# Reshaping a nanobody against a VapC toxin

The target is a VapC family toxin from a type II toxin-antitoxin system of Novosphingobium: MAILIDSSVWIDHFRSPIDAIAGQILAGDVRMHRFVIGELALGSLPDRARFLRFLHALPSIPPSDHEALLAFIGEAALDNKGVGFVDAHLLKACADHGLMLWTHDRRLAEQAERLGLLHTA

The starting binder is a nanobody: QVQLQESGGGLVQAGGSLRLSCAVSGITDDDDLDYWYRQAPGKQRELVAIIITETFSLYADSAKGRFTISRDNTKNTVYLQMDNLKPEDTAVYYCNAHDDDSSYWGQGTQVTVSS

Predicted starting complex, target first:
């Protein structure tokens, strides 16, 4: 099953390498989203240029249309759940493309689980 | 453009070690990643190792624990240290500066491991 890894998991990987990420990449199961790249680019990245080049080389899911995202937020009852705009894009990308979301953010994980989209390592 | 020159291959007995070098010359980008691939006769080219960041490298299962990829930025050279070599490691080894529009491949260096 293909997975979408959010910024929280990538950030945790920088602090303490997560072997499972390497395994998933080598299995061809990882998908990237340009908004995850955007969030990571705003932070401190080790070997910034090389890491961003690597992220751009992963198979990428295009962002949803804005109006379609707003409709999804309503349909999935994501308002007032403590999830952000990028989080909503990731959830919709998973729903639309048959992906499971890997996140360490508690609130996002709760919504992903409720929607049947949560990756359990 | 970018030129890659592999070296350090040869004939070695099983259990031995080799260190491959990849000299990189020409116009390069600071974000170029560092790869080693290999291709045995009659097989597809397969990934051996990648350096992504200073602290994040990937190794194929066949290489994990025995091979180490590294880079010397002052010499613009990438290395593959191969320890505890086995006959199934016999292949032509290639370094690569991977780019979607123009992958660059050197001539490769032959590694032959005798039993």
């Amino acid at each position: 099953m293909a997975i979408l890894i959010d910024s929280s998991v990538w950030i945790d990987h920088f602090r303490s390498p997560i072997d499972a990420i390497a395994g998933q990449i080598l299995a061809g199961d990882v998908r990237m989203h340009r908004f995850v790249i955007g969030e990571l680019a705003l932070g401190s990245l080790p070997d910034r240029a090389r890491f961003l080049r690597f992220l751009h080389a992963l198979p990428s899911i295009p962002p949803s249309d804005h109006e379609a995202l707003l409709a999804f937020i309503g349909e999935a009852a994501l308002d007032n759940k403590g999830v952000g705009f990028v989080d909503a894009h990731l959830l919709k990308a998973c729903a639309d493309h048959g992906l499971m979301l890997w996140t360490h953010d508690r609130r996002l994980a709760e919504q992903a689980e409720r929607l049947g989209l949560l990756h359990t390592a | 453009q970018v030129q890659l020159q592999e070296s350090g291959g040869g004939l070695v007995q099983a259990g031995g070690s080799l260190r491959l070098s990849c000299a990189v010359s020409g116009i390069t980008d600071d974000d170029d990643l560092d790869y080693w691939y290999r291709q045995a006769p009659g097989k597809q080219r397969e990934l051996v190792a990648i350096i992504i960041t200073e602290t994040f490298s990937l190794y194929a299962d066949s290489a994990k624990g025995r091979f180490t990829i590294s880079r010397d930025n002052t010499k613009n050279t990438v290395y593959l240290q191969m320890d505890n070599l086995k006959p199934e490691d016999t292949a032509v080894y290639y370094c690569n500066a991977h780019d979607d529009d123009s992958s660059y491949w050197g001539q490769g260096t032959q590694v032959t491991v005798s039993s």

The site is mostly helical. It combines a hydrophobic surface (the target's Phe14, Ala22, Ile25, Leu26, Phe51, Phe54 and Ala57) with His13, the basic Arg50 and Arg53, and the acidic Asp19 and Asp47. The nanobody starts with its acidic CDR1 loop against the arginines and its CDR2 loop across Phe51 and Phe54.

None of these binders has been made or tested, so every structure and outcome is a prediction. Numbering runs sequentially along each chain rather than by an antibody scheme. Changed residues always belong to the binder, and whatever they touch belongs to the target. Each trial builds on the running best.

## 1. What does Asp29Tyr + Asp30Asn + Thr53Ser do?

In the starting design, Asp29 has no steady contact, Asp30 grazes the target's Arg50, and Thr53 rests against Asp47 and Phe51. The variant is a far poorer predicted binder, with no reliable pose. Losing threonine's methyl group or the negative charge near the arginines could matter, but the changes cannot be separated.

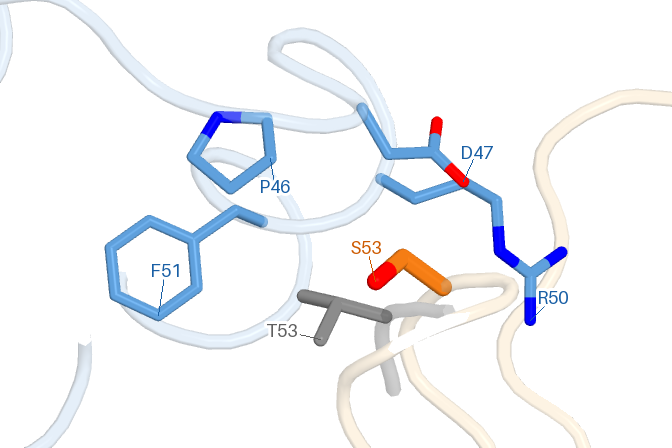
Thr53Ser near the target's Asp47, Arg50 and Phe51, with the old side chain gray, the new one orange and target residues blue. Throughout, dashed lines are the polar contacts of just the one model drawn; a bond that most other predictions lack is treated as absent in the text.

## 2. How does Asp30Asn + Asp32Tyr + Phe56Tyr fare?

Asp30 brushes the target's Arg50, while Asp32 has a backbone hydrogen bond with Arg50 and a salt bridge to Arg53. Phe56 lies against His13 and Phe51. Predicted binding is about the same, so the starting design stays.

Tyr56 hydrogen-bonds to His13, and Asn30 and Tyr32 make backbone hydrogen bonds with Arg50. Salt bridges disappear from binder positions 31, 32 and 34, while binder Asp29 gains one to Arg53. Gains and losses may cancel.

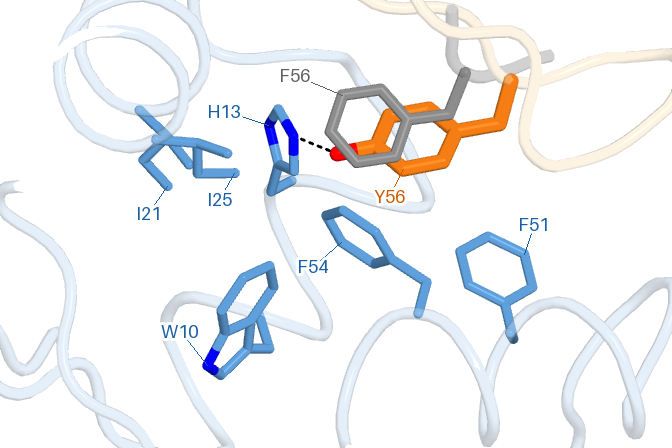
Phe56Tyr among the target's Trp10, His13, Phe51 and Phe54.

## 3. What comes of Leu33Val + Ile52Val + Phe56Tyr?

Leu33 sits against the target's Arg50 and Phe54. Ile52 touches Phe54 and has a backbone hydrogen bond with Arg50, and Phe56 meets His13 and Phe51. This is a better predicted binder, and it becomes the running best.

Val33 now packs against Arg53 and Phe54, and Val52 against Arg50, Phe51 and Phe54. Tyr56 hydrogen-bonds to His13 and also reaches Phe14. Binder Asp29 again gains a salt bridge as Asp31 and Asp34 lose theirs. The smaller valines may let the loops settle closer, though no single change can claim the gain.

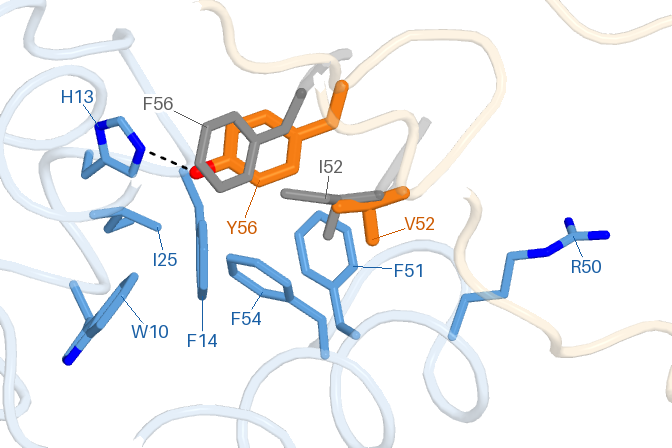
Phe56Tyr and Ile52Val with the target's His13, Phe14, Arg50, Phe51 and Phe54.

## 4. What happens with Val33Glu + Tyr56Arg + Tyr59Phe?

Val33 contacts the target's Arg53 and Phe54, Tyr56 engages His13, Phe14 and Phe51, and Tyr59 skims Ala22 and Leu26. The result is a much poorer predicted binder that finds no dependable pose. Charged side chains probably sit badly against the phenylalanines, where shedding their water is costly.

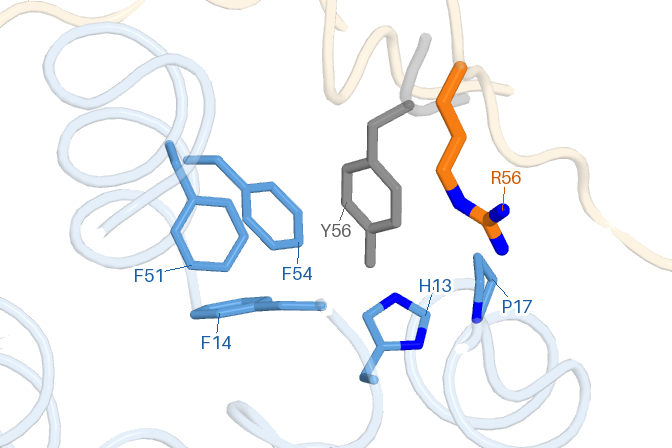
Tyr56Arg beside the target's His13, Phe14, Phe51 and Phe54.

## 5. Where does Asp32Gln + Thr53Glu + Tyr56Thr lead?

Asp32 pairs with the target's Arg53, Thr53 leans on Asp47 and Phe51, and Tyr56 lies among His13, Phe14 and Phe51. Together these changes give a far poorer predicted binder with an uncertain pose. Glu53 would bring negative charge toward the target's Asp47, and threonine is probably too short to replace the tyrosine ring.

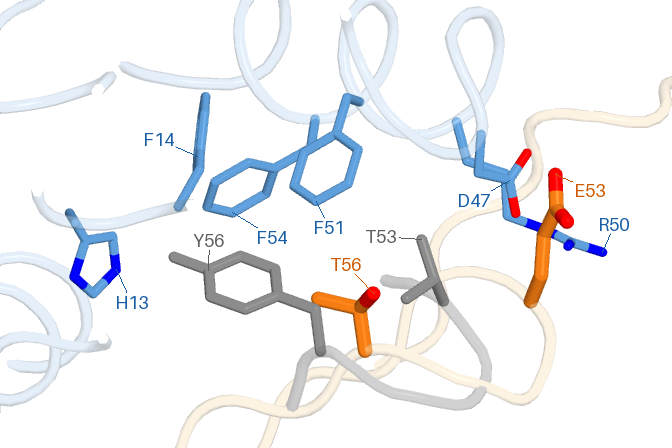
Tyr56Thr and Thr53Glu, laid onto the earlier design's pose, near the target's His13, Asp47 and Phe51.

## 6. What is the effect of Asp30Gly + Ile50Gln + Leu58Val?

Asp30 has a backbone hydrogen bond with the target's Arg50. Ile50 covers Leu26 and Phe54, and Leu58 spans Ala22, Ile25, Leu26 and Phe54. Here too the variant is a much poorer predicted binder, and cannot be placed reliably. A polar glutamine and a shorter valine would likely cover this oily surface less well.

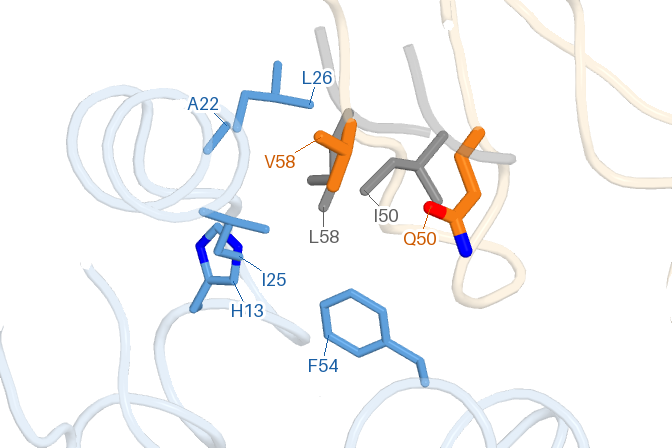
Leu58Val and Ile50Gln by the target's Ala22, Ile25, Leu26 and Phe54.

## 7. What about Asp31Tyr + Tyr35Ala + Asp99Gln?

Asp31 touches the target's Ala49 and lies near the like-charged Asp47. Tyr35 grazes Phe54 and Ala57, and Asp99 has no lasting contact. The variant is a far poorer predicted binder.

The pose shifts, and none of the new residues holds a steady contact. Binder Asp32 gains a salt bridge to Arg50, but Asp29 and Val33 let go of Arg53. Tyr35 may support the loops more than its light contact suggests.

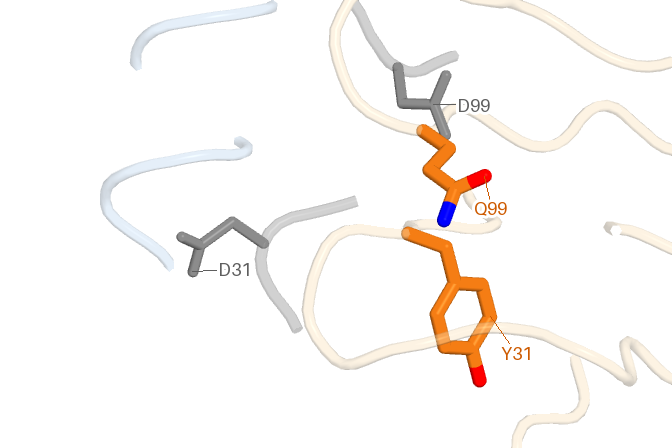
Asp31Tyr and Asp99Gln, with the old binder laid onto the new pose and no target residue close enough to draw.

## 8. How does Asp32His + Val33Tyr + Tyr56Glu play out?

Asp32 bonds with the target's Arg50 and Arg53, Val33 meets Arg53 and Phe54, and Tyr56 packs against His13, Phe14 and Phe51. A much poorer predicted binder results, without a trustworthy pose. Tyrosine may crowd the valine's space, while glutamate offers the aromatic patch a charge in place of a ring.

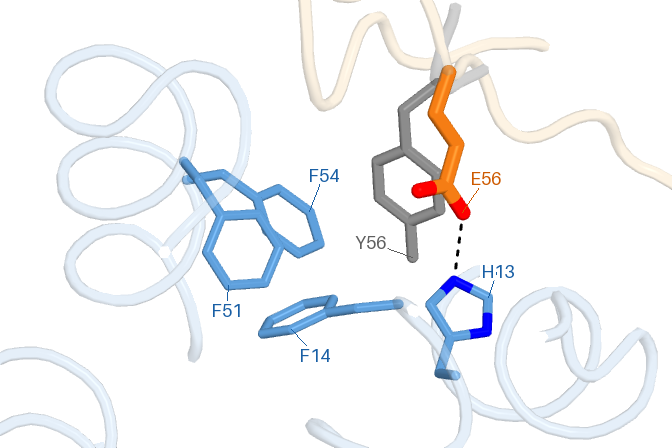
Tyr56Glu next to the target's His13, Phe14, Phe51 and Phe54.

## 9. What follows from Asp30Asn + Tyr56Arg + Asp99Glu?

Asp30 has its backbone bond with the target's Arg50, Tyr56 hydrogen-bonds to His13 amid the aromatic patch, and Asp99 has no steady partner. This is a far poorer predicted binder whose placement is unresolved. Tyr56Arg is the likeliest cause: it also appears in trial 4, and its companions here are mild changes.

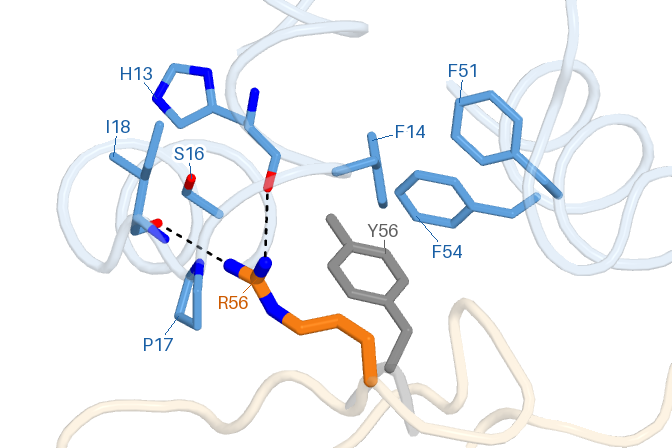
Tyr56Arg near the target's His13, Phe14, Pro17 and Phe51.

## 10. What does Asp30Gly + Ile50Met + Tyr59Glu bring?

Asp30 bonds through the backbone with the target's Arg50, Ile50 rests on Leu26 and Phe54, and Tyr59 brushes Ala22 and Leu26. The variant is a poorer predicted binder, though the drop is smaller than in trial 9.

Gly30 and Met50 keep the old contacts, and Glu59 grazes Leu26. Binder Asp100 gains a salt bridge to Arg53, but binder Leu58 slips off Phe54. Methionine may preserve the hydrophobic character while fitting less neatly.

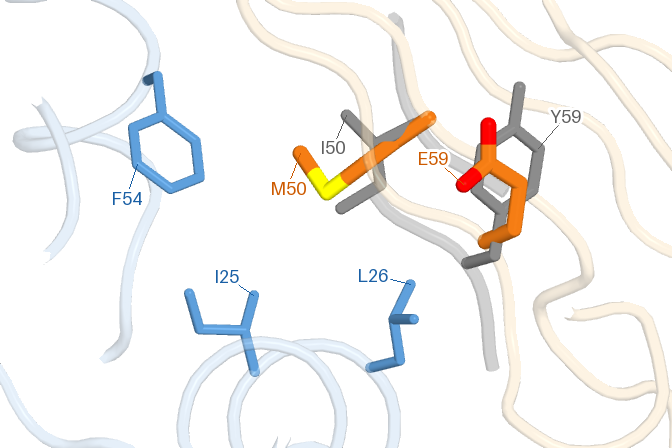
Ile50Met and Tyr59Glu alongside the target's Ile25, Leu26 and Phe54.

## 11. How does the binder take Asp29Glu + Tyr35Trp + Val52Phe?

Asp29 forms a salt bridge to the target's Arg53, Tyr35 skims Phe54 and Ala57, and Val52 nestles against Arg50, Phe51 and Phe54. It becomes a much poorer predicted binder, with no convincing pose. All three side chains grow, and crowding seems most plausible at the enclosed position 52.

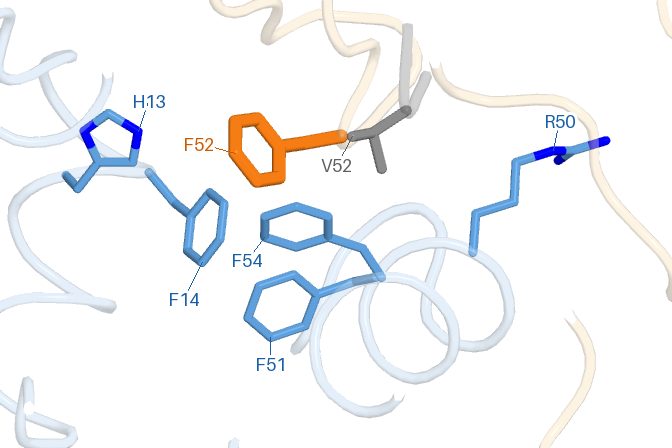
Val52Phe among the target's Arg50, Phe51 and Phe54.

## 12. What happens with Asp30Asn + Ser57Arg + His98Lys?

Asp30 has its backbone bond with the target's Arg50, Ser57 makes no steady contact, and His98 just reaches Arg53. The combination is a better predicted binder and takes over as the running best.

Asn30 keeps the bond, Arg57 finds no steady partner, and Lys98 grazes Arg53 and Ala57. Binder Asp100 gains a salt bridge to Arg53. That may help, but it also appears in trial 10, so the contacts explain little of the gain.

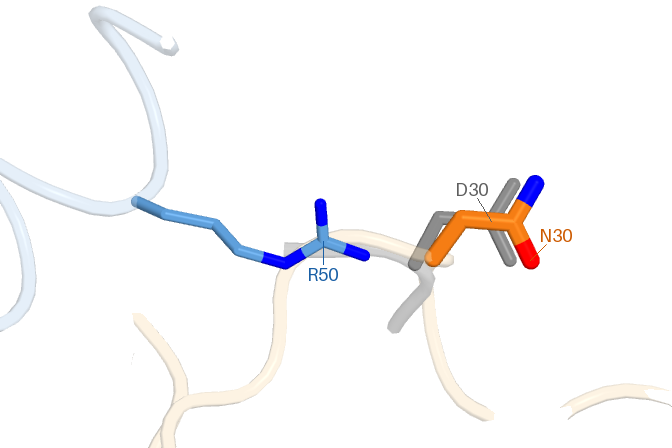
Asp30Asn beside the target's Arg50.

## 13. What comes of Asp31Leu + Asp32Tyr + Asp34Met?

Asp31 touches the target's Ala49, has a backbone bond with Arg53 and sits near Asp47. Asp32 now only brushes Arg50 and Arg53, and Asp34 has no steady contact. The variant is neither a better nor a poorer predicted binder, so it is not kept.

Leu31 packs against Ala49, Arg50 and Arg53, and binder Asn30 adds a hydrogen bond to Arg50. Tyr32 only grazes Arg53, and Met34 stays free. Relieving repulsion from Asp47 may offset weaker attraction to the arginines.

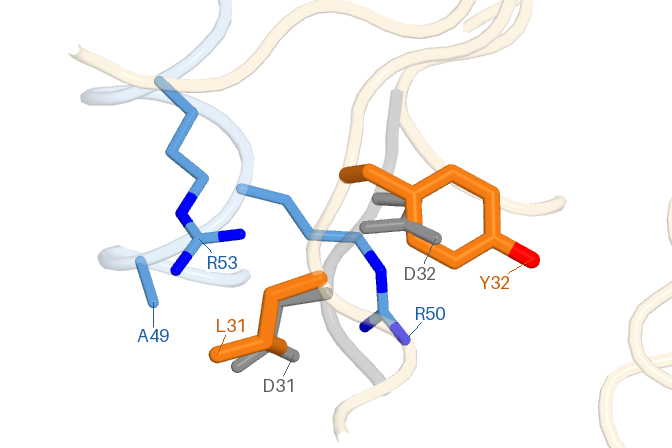
Asp31Leu and Asp32Tyr by the target's Ala49, Arg50 and Arg53.

## 14. How does Thr28Pro + Asp31Leu + Asp34Met fare?

Thr28 and Asp34 have no steady partners, while Asp31 contacts the target's Ala49 and Arg53, close to Asp47. This variant is a better predicted binder and is carried forward.

Leu31 makes a backbone hydrogen bond with Arg50, while Pro28 and Met34 have no steady contact. Binder Asp29 and Asn30 lose their bonds to the arginines, and Asp32 pairs with Arg53. Compared with trial 13, the advantage could come from proline stiffening the loop, from retaining Asp32, or both.

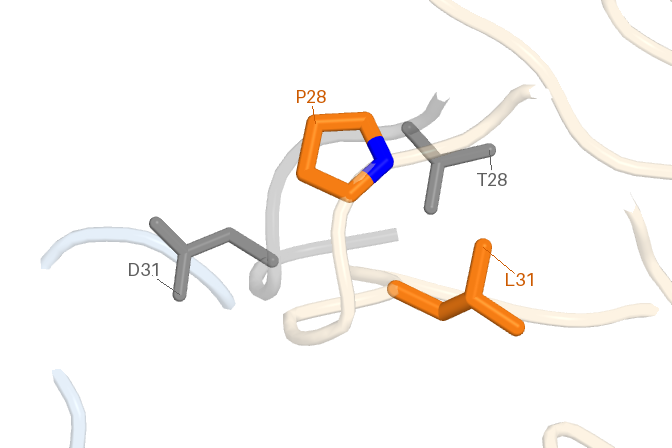
Asp31Leu and Thr28Pro, with the old binder laid onto the new pose and no target residue near enough to show.

## 15. Where does Asp32Asn + Tyr35Lys + Ile50Val lead?

Asp32 lies against the target's Arg50 and forms a salt bridge to Arg53, Tyr35 brushes Phe54 and Ala57, and Ile50 touches Leu26. These changes yield a far poorer predicted binder with no settled pose. Asparagine cannot form the salt bridge, lysine puts charge beside a hydrophobic surface, and valine has less reach. Any of these could contribute.

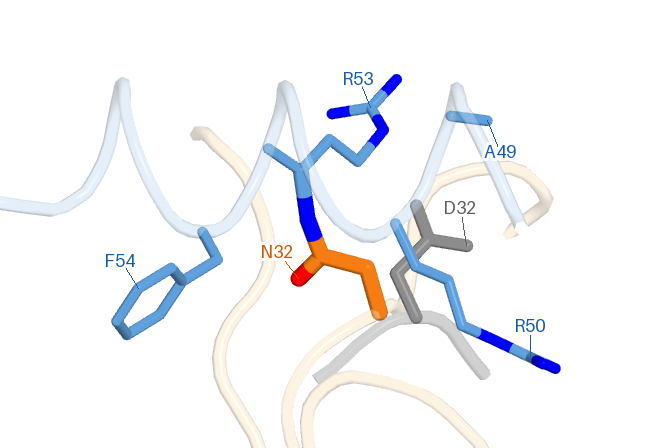
Asp32Asn near the target's Ala49, Arg50, Arg53 and Phe54.

## 16. What does Asp32Tyr + Glu54Asp + Thr55Ser do?

Asp32 packs against both target arginines and pairs with Arg53, whereas binder Glu54 and Thr55 have no steady contacts. The variant is a poorer predicted binder.

Tyr32 merely grazes the arginines, and Asp54 and Ser55 remain free. Binder Leu31 gains a backbone bond with Arg53, but binder Thr53 leaves Arg50. The lost salt bridge is a plausible cause. Trials 2 and 13 absorb Asp32Tyr without a net cost, so its effect probably depends on the surrounding loop.

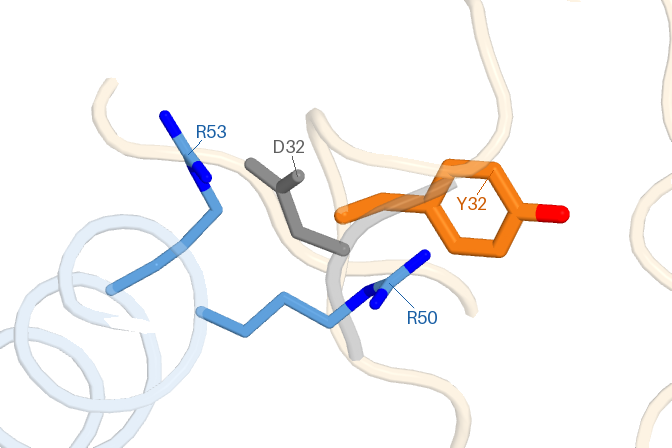
Asp32Tyr with the target's Arg50 and Arg53.

## 17. What is the effect of Ile50Asp + Val52Ala + Leu58Ile?

Ile50 meets the target's Leu26, Val52 contacts Arg50, Phe51 and Phe54, and Leu58 covers Ala22, Ile25, Leu26 and Phe54. The outcome is a much poorer predicted binder, its pose in doubt. Aspartate would press a charge against Leu26, and alanine probably leaves a gap over the phenylalanines.

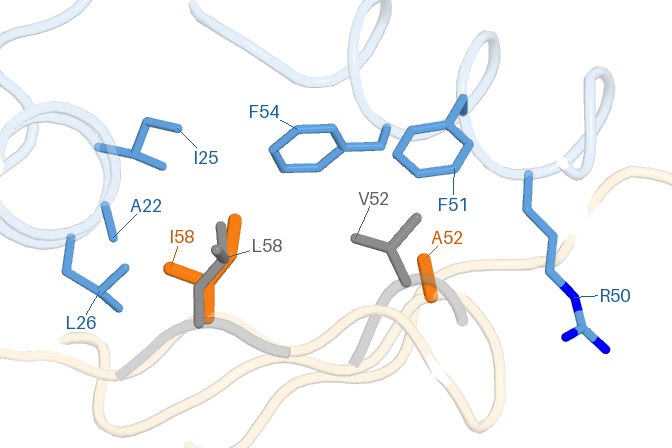
Leu58Ile and Val52Ala, laid onto the earlier design's pose, by the target's Ile25, Leu26, Phe51 and Phe54.

## 18. What about Val33Ala + Ile50Glu + Tyr59Phe?

Val33 rests on the target's Phe54 and Ile50 on Leu26, which Tyr59 also skims. This design is a far poorer predicted binder and cannot be docked with confidence. As with glutamine and aspartate, a polar side chain at binder position 50 seems ill suited, and alanine may leave Phe54 less covered.

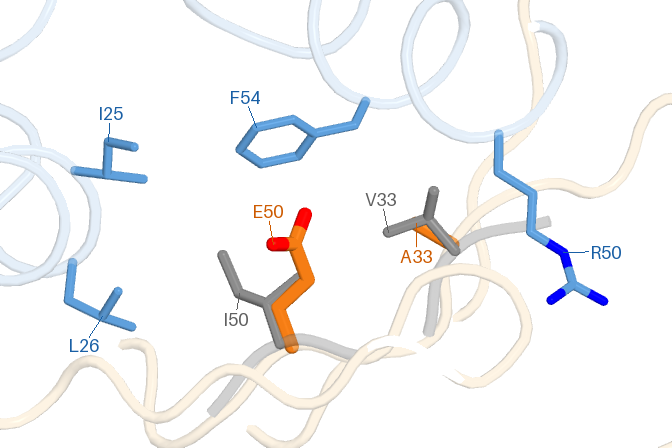
Ile50Glu and Val33Ala, laid onto the earlier design's pose, near the target's Leu26, Arg50 and Phe54.

## 19. How does Val52Ile + Tyr56Lys + Leu58Ile play out?

Val52 touches the target's Arg50, Phe51 and Phe54. Tyr56 hydrogen-bonds to His13 and packs against Phe51 and Phe54, while Leu58 spans Ala22, Ile25, Leu26 and Phe54. The variant is a much poorer predicted binder.

Ile52 keeps valine's contacts, but Ile58 loses Ile25. Lys56 reaches Phe51 and hydrogen-bonds to the backbone of Phe14, giving up His13 and Phe54. The missing ring probably matters, as every trial that removes it fares badly.

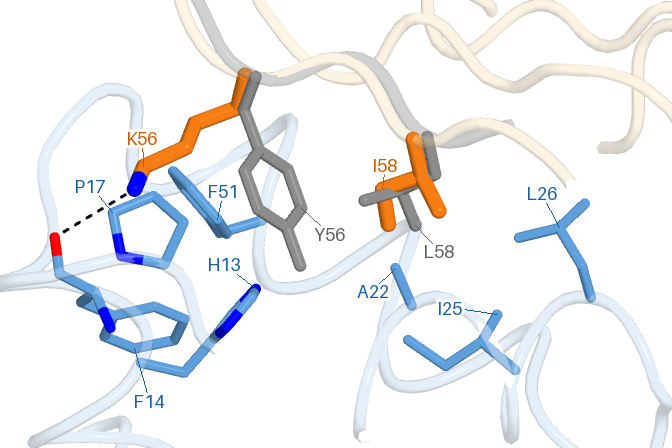
Tyr56Lys and Leu58Ile among the target's His13, Phe14, Ile25, Leu26 and Phe51.

## What this target wants from a binder

The best design overall comes from trial 14: QVQLQESGGGLVQAGGSLRLSCAVSGIPDNLDVMYWYRQAPGKQRELVAIIVTETYRLYADSAKGRFTISRDNTKNTVYLQMDNLKPEDTAVYYCNAKDDDSSYWGQGTQVTVSS

It carries Thr28Pro + Asp30Asn + Asp31Leu + Leu33Val + Asp34Met + Ile52Val + Phe56Tyr + Ser57Arg + His98Lys. It is a far better predicted binder than the starting nanobody, and its interface is modelled with confidence.

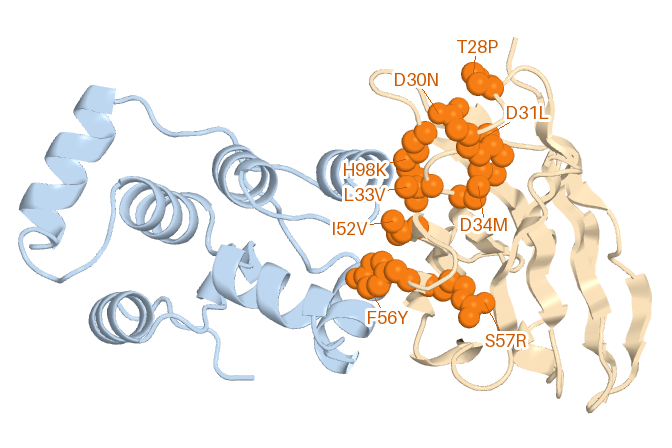
The final complex, with the target pale blue, the binder pale orange and the side chains that differ from the start as orange spheres.

The predictions favor a close hydrophobic fit over the target's Leu26, Phe51 and Phe54. On the binder, that means compact valines at 33 and 52, isoleucine at 50, leucine at 58, and threonine at 53 against the target's Asp47, Arg50 and Phe51. Position 56 calls for an aromatic ring, with tyrosine adding a hydrogen bond to the target's His13.

Around the edge, the favored design pairs binder Asp32 with the target's Arg53 and binder Lys64 with Asp19, while framework Leu47 and Ala60 help cover the target's Leu26. CDR1 can spare several other aspartates, including Asp31 near the target's Asp47.

Since changes always come in groups, these preferences are inferences. The predictions argue against charge at binder positions 33, 50 and 56, against alanine or a bulky ring at 33 and 52, and against replacing binder Tyr35 or Leu58.